Scientist: The target is a DUF2442 domain-containing protein from the Bacteroidota/Chlorobiota group.

Target sequence: MSKLLNTEITIVKYKIVPSKFGGNRLDLQIKLNGELRVTWTSSEVLIGMIKDIPAEGFPFSTIIKKVNDQHYEFT

Starting antibody Fv: VH: EVQLQQSGAELVKAGASVKLSCPASGLHFTYGDMHWVKQRPEQGLEWIGRIDPRYGDTKFDPKFQGKATITADTSSNTAYLQLSSLTSEDTAVYYCARSVVKYLFYWGQGTTLTVSS VL: DIQMTQSSSSFSVSLGDRVTITCKATEDINNKLAWYQQKPGSAPRLLISGASIPQTGVPSRFSGSGSGKDYTLSITSLQTEDVATYYCQQYKSTPYTFGGGTKLEIK

Co-folded model of the target and the binder:
Amino acid sequence: MSKLLNTEITIVKYKIVPSKFGGNRLDLQIKLNGELRVTWTSSEVLIGMIKDIPAEGFPFSTIIKKVNDQHYEFT
Amino acid sequence: EVQLQQSGAELVKAGASVKLSCPASGLHFTYGDMHWVKQRPEQGLEWIGRIDPRYGDTKFDPKFQGKATITADTSSNTAYLQLSSLTSEDTAVYYCARSVVKYLFYWGQGTTLTVSS
Amino acid sequence: DIQMTQSSSSFSVSLGDRVTITCKATEDINNKLAWYQQKPGSAPRLLISGASIPQTGVPSRFSGSGSGKDYTLSITSLQTEDVATYYCQQYKSTPYTFGGGTKLEIK
Repeated sequence: MSKLLNTEITIVKYKIVPSKFGGNRLDLQIKLNGELRVTWTSSEVLIGMIKDIPAEGFPFSTIIKKVNDQHYEFT
Repeated sequence: EVQLQQSGAELVKAGASVKLSCPASGLHFTYGDMHWVKQRPEQGLEWIGRIDPRYGDTKFDPKFQGKATITADTSSNTAYLQLSSLTSEDTAVYYCARSVVKYLFYWGQGTTLTVSS
Repeated sequence: DIQMTQSSSSFSVSLGDRVTITCKATEDINNKLAWYQQKPGSAPRLLISGASIPQTGVPSRFSGSGSGKDYTLSITSLQTEDVATYYCQQYKSTPYTFGGGTKLEIK
């Protein structure tokens, strides 16, 4: 995730899965520089934001920014 | 199910101020932006501005600087639009709308504001 | 600030027509464009995001295309329920400006 910060990426699809240690994991299929990649995050903010995007809102382009030590956001 | 249930119609005298409300439900209020959009009778849509309820930061169209104030209350999941120094040009329907990634997925039903002399 | 221009304020159309509504930006908006439909007495409804991505429930006769500064909304085989006003909106940078709207009217 940290290597993707401040770079425009395309979010193609997602899956939310339970983590082994409690909470949830967000799995993302992304497109960066024309290449498909898979990444993941446990960020509660990103999980909350993406759950509010309906399925027809995909794909979408964004820049993931670290707002402070505790938070990432789609922008 | 996301709902933006805007406050009811307002009739207000010129020179006064008004505060319109947009309670939101069925969403993570701090994980997206609330927008306000103006539509005068028989006219098009005008983007007024938006607020990020998490941080309270706002952006406005310059045409509404000094006219419009946008606030949000995270305890009630409600966005507000305040309009000052009302004139007949402020008579319009005002929509609240919701985005996560900038485009407006969810719209309220609109609040009609009528400014009388 | 980015201005959005829709070339026609209205079209007189017939049922079954193919209709093309255009939207031009004053600068490259990199497909950060949405299309909205508004029927009289109702709030706008998002039809298309990202210039070309339809919302759930939008009939397949609606499509969006374009790039850079120039974008189109196409309706094939126009139906009576498609009589509405259509707005584009850029969301590349604030202020997130709308086009002036294009009203479809049946002949």

Colleague: All structures here come from models, and the effects on binding are predictions from scoring those interfaces, not measurements.

Scientist: Numbering each chain sequentially, how does light S49Y in the framework fare?

Colleague: It ranks worse than the starting design, which remains the parent. Neither has a reliably modelled position on the target, so no contacts can explain the cost of the larger side chain.

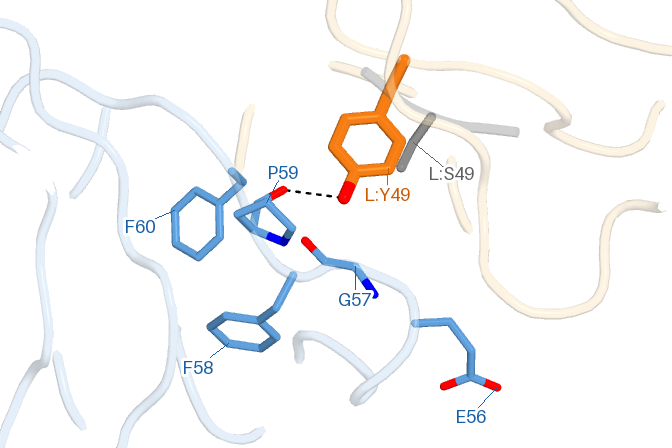
Light S49Y near target E56 to F60, with the old side chain gray, the new one orange and target residues blue. In every panel, a dashed line is a polar contact in that particular model; only those that persist from model to model count as bonds in the text.

Scientist: What about heavy L27Y, in CDR-H1?

Colleague: That mutant is inferior by the score, and the parent stays. The binding arrangement is again uncertain with either residue, leaving the reason unknown.

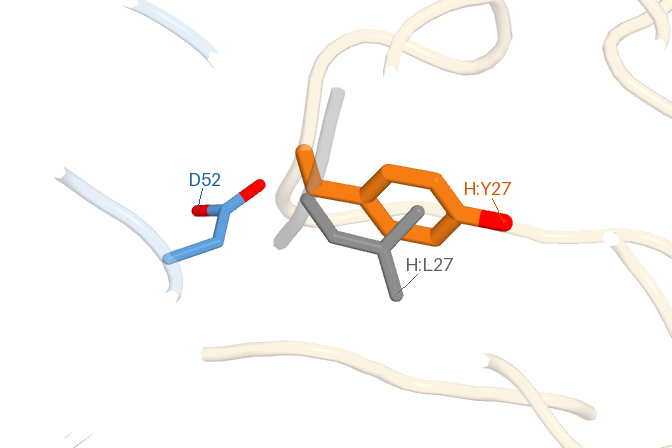
Heavy L27Y, shown with target D52.

Scientist: And heavy Y103L, in CDR-H3?

Colleague: It ranks far better and becomes the parent. The model now places the antibody on the target with confidence, yet the leucine only grazes target F60. So little contact hardly explains the gain. Perhaps the bulkier tyrosine keeps the loop from settling against the target.

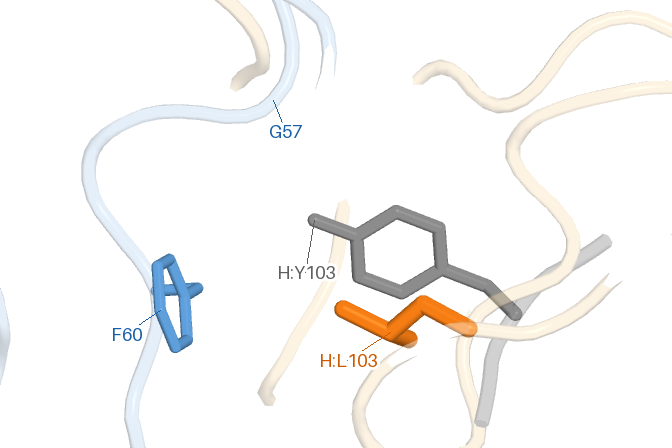
Heavy Y103L beside target G57 and F60.

Scientist: With that parent, what does heavy Y31I do in CDR-H1?

Colleague: It is predicted to be harmful, so the tyrosine stays. Its ring lies against V45, G48 and M49 on a target helix, while isoleucine reaches only G48 and M49. Glycine leaves a flat patch on a helix, which an aromatic ring may cover better than a branched side chain.

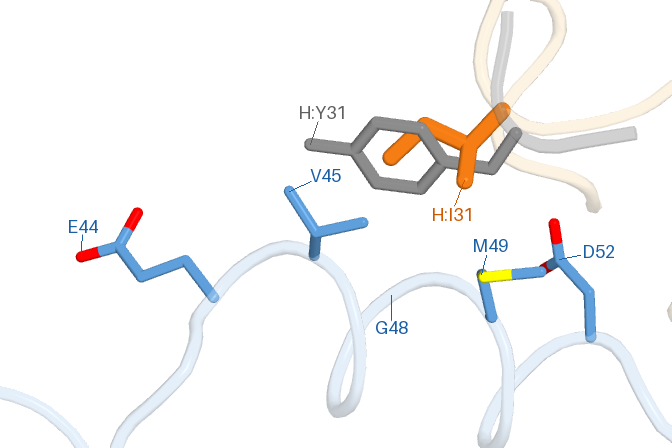
Heavy Y31I with target E44, V45, G48, M49 and D52.

Scientist: How does heavy H28R, in the same loop, compare?

Colleague: It ranks worse and is dropped. Histidine rests on target G48 and D52 and hydrogen-bonds to both D52 and the backbone of G48. Arginine keeps the G48 packing and the main-chain bond to D52, but loses the side-chain bonds and forms no salt bridge with the aspartate. Heavy V101 picks up target I53, apparently without compensating. The compact ring seems to place its polar atoms better than a long, flexible chain.

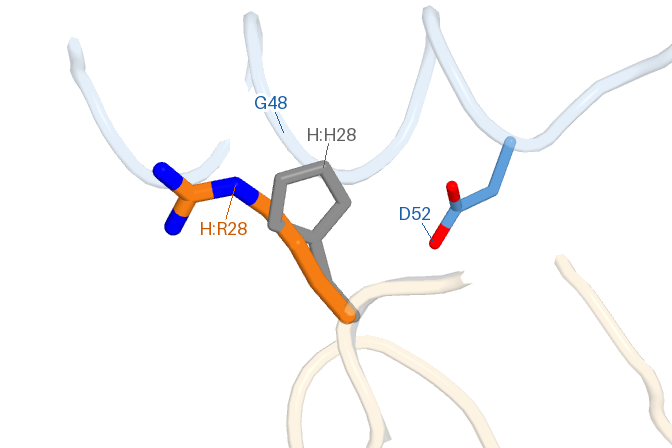
Heavy H28R next to target G48 and D52.

Scientist: What happens with light I53Q, in CDR-L2?

Colleague: It is predicted to be harmless, though no improvement, and the parent stands. Isoleucine leans on target P59, whereas glutamine hydrogen-bonds to target S61. The nonpolar contact and the polar one appear to be worth about the same.

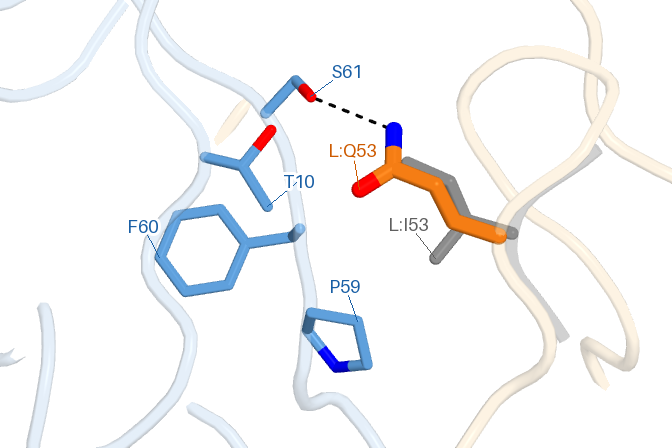
Light I53Q with target T10, P59, F60 and S61.

Scientist: And heavy Y55P, in CDR-H2?

Colleague: It ranks about level with the parent and is not kept. Neither residue touches the target consistently. Neighboring heavy R54 loses its salt bridge to target E73, which suggests that this pairing contributes little.

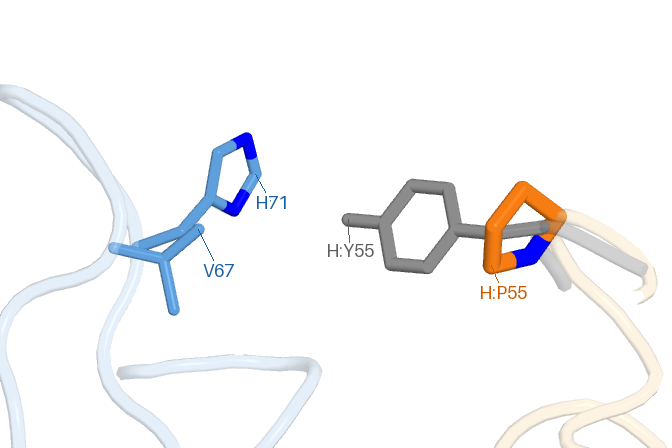
Heavy Y55P, shown with target V67 and H71.

Scientist: What does heavy Y31W give?

Colleague: The edit is computed to be unfavorable, so the parent is unchanged. Tryptophan covers target V45, G48 and M49 just as tyrosine does, and heavy H28 adds contact with target K51. The contacts don't account for the decline, but being aromatic is evidently not enough here.

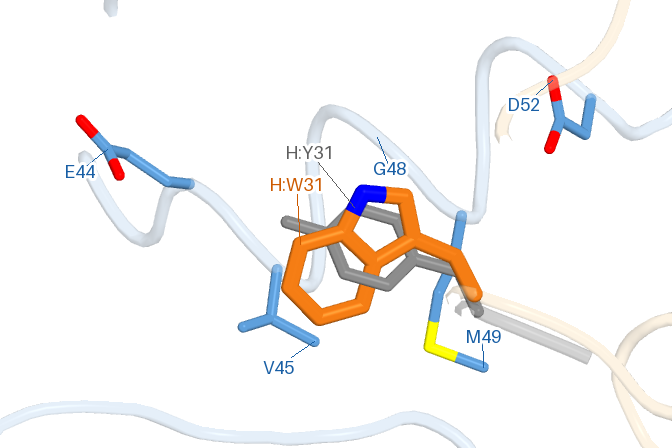
Heavy Y31W alongside target E44, V45, G48, M49 and D52.

Scientist: How about heavy F105L, in CDR-H3?

Colleague: This mutant is superior by the score and takes over as parent. Both side chains sit against target I53, P54 and G57, so the visible differences lie elsewhere. Light Q55 gains hydrogen bonds to the target backbone at G57 and P59, and light T56 gains one at A55. In exchange, light T56 gives up its packing and main-chain bond with target E56, and heavy Y31 loses target V45. The smaller leucine may let CDR-L2 fit this stretch of backbone better.

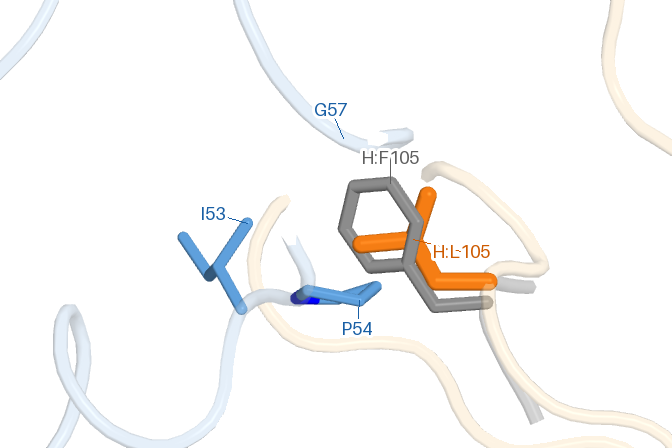
Heavy F105L against target I53, P54 and G57.

Scientist: What does heavy V100I do on that background?

Colleague: It is predicted to be helpful and is carried forward. Valine touches target I53, and isoleucine reaches both I53 and D52. The extra carbon probably fills a little space in CDR-H3's contact with the target while preserving the branched, nonpolar shape.

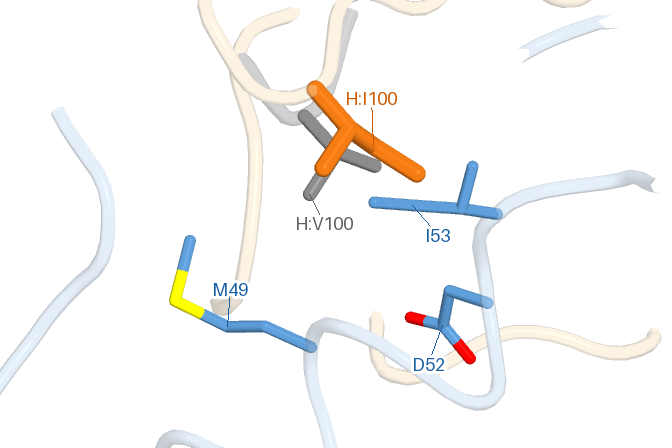
Heavy V100I with target M49, D52 and I53.

Scientist: And heavy L105F, restoring phenylalanine now that heavy I100 is present?

Colleague: It ranks far worse, so leucine stays. The position still contacts target I53, P54 and G57. However, light Q55 loses its bond to the backbone of target P59, and light T56 shifts from target A55 back to E56. This largely reverses the earlier rearrangement, supporting the idea that this heavy residue governs how the light chain meets the target.

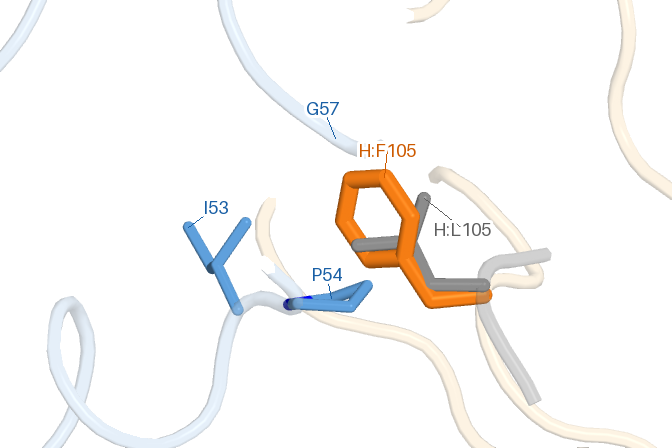
Heavy L105F beside target I53, P54 and G57.

Scientist: What about its neighbor, with heavy Y106F?

Colleague: That is computed to be strongly unfavorable and is discarded. Both rings pack against target P54, but only tyrosine hydrogen-bonds to the backbone of target D52. Since the edit removes just the hydroxyl, that bond is likely an important anchor.

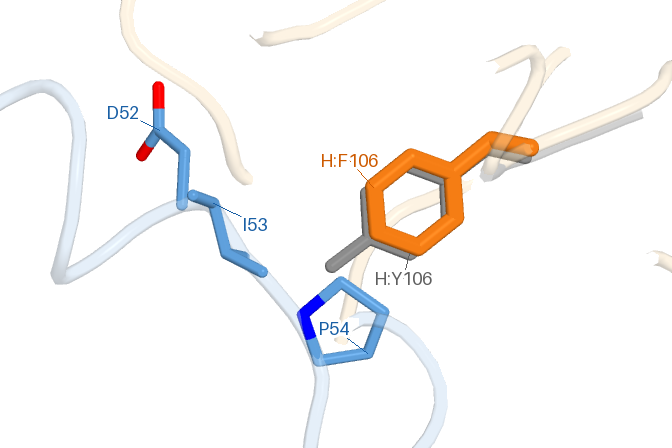
Heavy Y106F with target D52, I53 and P54.

Scientist: How does light T56M fare in CDR-L2?

Colleague: The score is essentially unchanged, and the parent keeps threonine. Methionine gives up the side-chain hydrogen bonds to the backbone of target A55 and F58, while retaining the packing on A55 and the main-chain bond with F58. Those retained contacts may be what matters, so a hydroxyl bond is not always costly to lose.

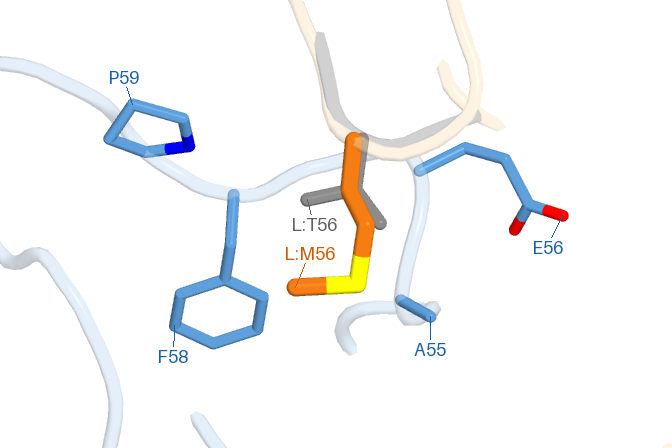
Light T56M near target A55, E56, F58 and P59.

Scientist: And heavy G26R, in CDR-H1?

Colleague: It is computed to be neutral and is not adopted. Glycine only brushes target D52, and arginine finds no lasting partner. The added charge seems to sit outside the working interface.

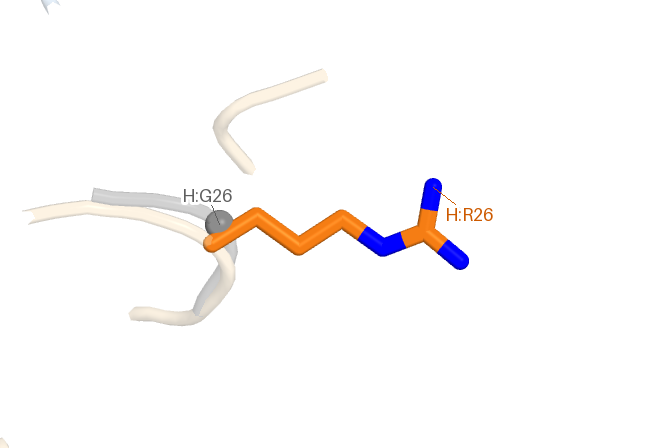
Heavy G26R, with no target residue close enough to be drawn.

Scientist: What does light S49N do?

Colleague: It is far inferior by the score, so serine remains. Serine makes only glancing contact with target P59 and F60. Asparagine packs against F60 and hydrogen-bonds to the target backbone at P59 and S61. But light Q55 loses its bonds to target G57 and P59, and heavy L105 loses G57. The new contacts seem to displace more valuable ones. Tyrosine also ranks worse here, though without a reliable structure, so a small residue may suit this spot.

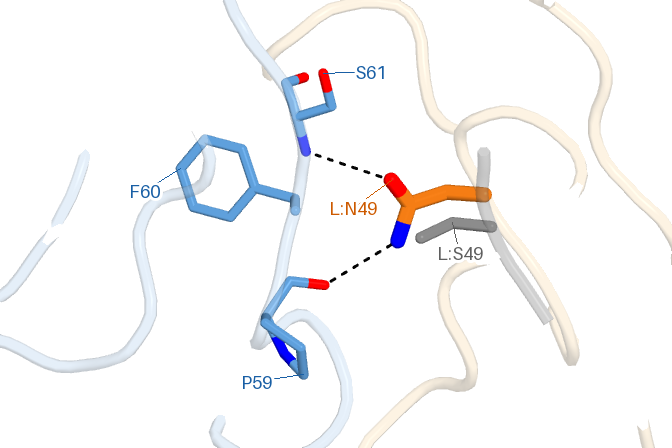
Light S49N with target P59, F60 and S61.

Scientist: How does heavy Y31W do in the current parent, with heavy I100 and L105?

Colleague: It again ranks worse and is left out. Tyrosine now touches target G48 and M49, and tryptophan adds V45, so the contacts offer no explanation. With isoleucine also inferior, the preference may be for tyrosine's particular shape or hydroxyl rather than for wider coverage.

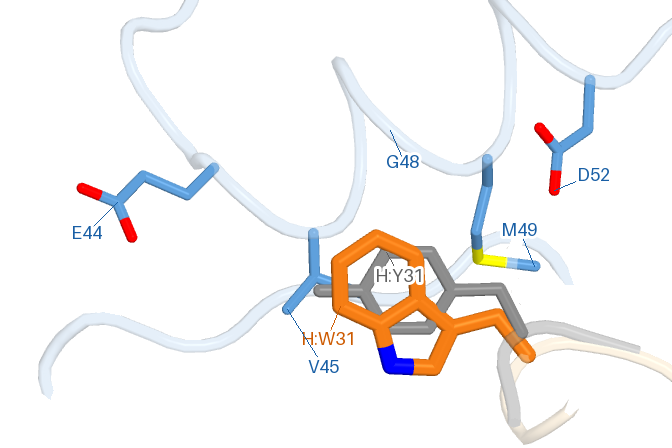
Heavy Y31W shown against target E44, V45, G48, M49 and D52.

Scientist: And heavy Y106H?

Colleague: It is predicted to be harmful, and the parent holds. Histidine keeps the contact with target P54 but, like phenylalanine, lacks the bond to the backbone of target D52. It can donate a hydrogen bond, but is probably too short to make this one. Heavy I100 also gains target M49, while heavy L105 loses target I53.

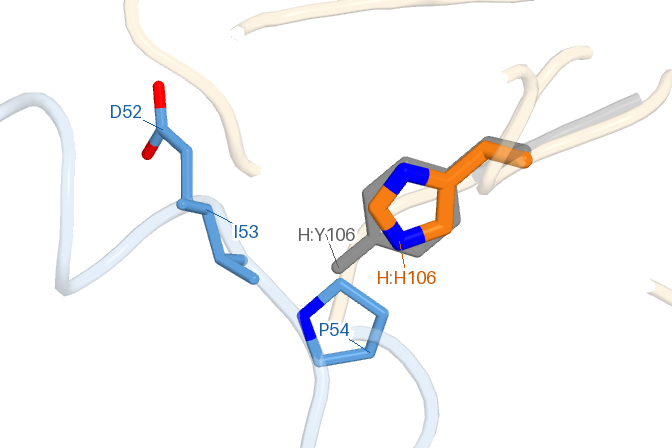
Heavy Y106H beside target D52, I53 and P54.

Scientist: Which design comes out best overall?

Colleague: The one carrying heavy V100I/Y103L/F105L, all in CDR-H3. It ranks far better than the start and has a confidently modelled interface.

Its sequence is: VH: EVQLQQSGAELVKAGASVKLSCPASGLHFTYGDMHWVKQRPEQGLEWIGRIDPRYGDTKFDPKFQGKATITADTSSNTAYLQLSSLTSEDTAVYYCARSIVKLLLYWGQGTTLTVSS VL: DIQMTQSSSSFSVSLGDRVTITCKATEDINNKLAWYQQKPGSAPRLLISGASIPQTGVPSRFSGSGSGKDYTLSITSLQTEDVATYYCQQYKSTPYTFGGGTKLEIK

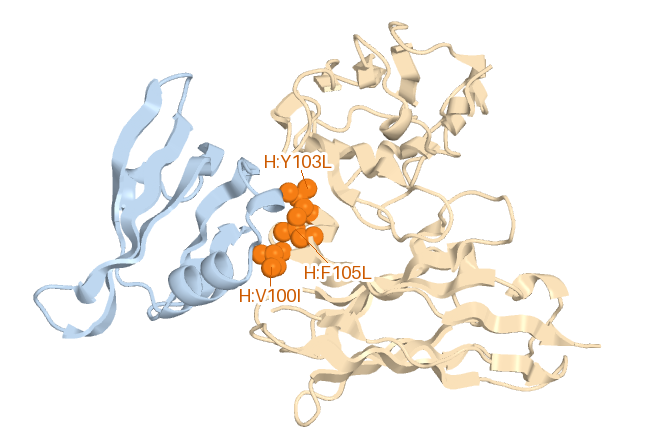
The whole final complex, with the target pale blue, the binder pale orange and side chains that differ from the start as orange spheres.

Scientist: So what does this target want from a binder?

Colleague: The predictions favor a close fit along target G48 to F60, combining nonpolar packing with hydrogen bonds to the target's backbone. In CDR-H3, that means isoleucine at heavy 100 against target D52 and I53, leucine at heavy 103 and 105, and tyrosine at heavy 106 to cover target P54 and bond to the backbone of D52. In CDR-H1, they favor histidine at heavy 28 for its bonds to target G48 and D52, and tyrosine at heavy 31 over target G48 and M49.

Light Q55 and T56 hold the target backbone from A55 to P59, and the gains and losses of light Q55's bonds track several outcomes. Heavy V101 packs against target F60 and F74, and light K32 pairs with target E8, but these two positions and light Q55 are never edited, so their needs are untested. Heavy 26 and 55 and light 53 and 56 each tolerate the one substitution tried.

The predictions argue against tyrosine at heavy 103, phenylalanine at heavy 105, losing the hydroxyl at heavy 106, and enlarging light 49 or heavy 31. An added contact appears to be no bargain when it disturbs the bonds around it.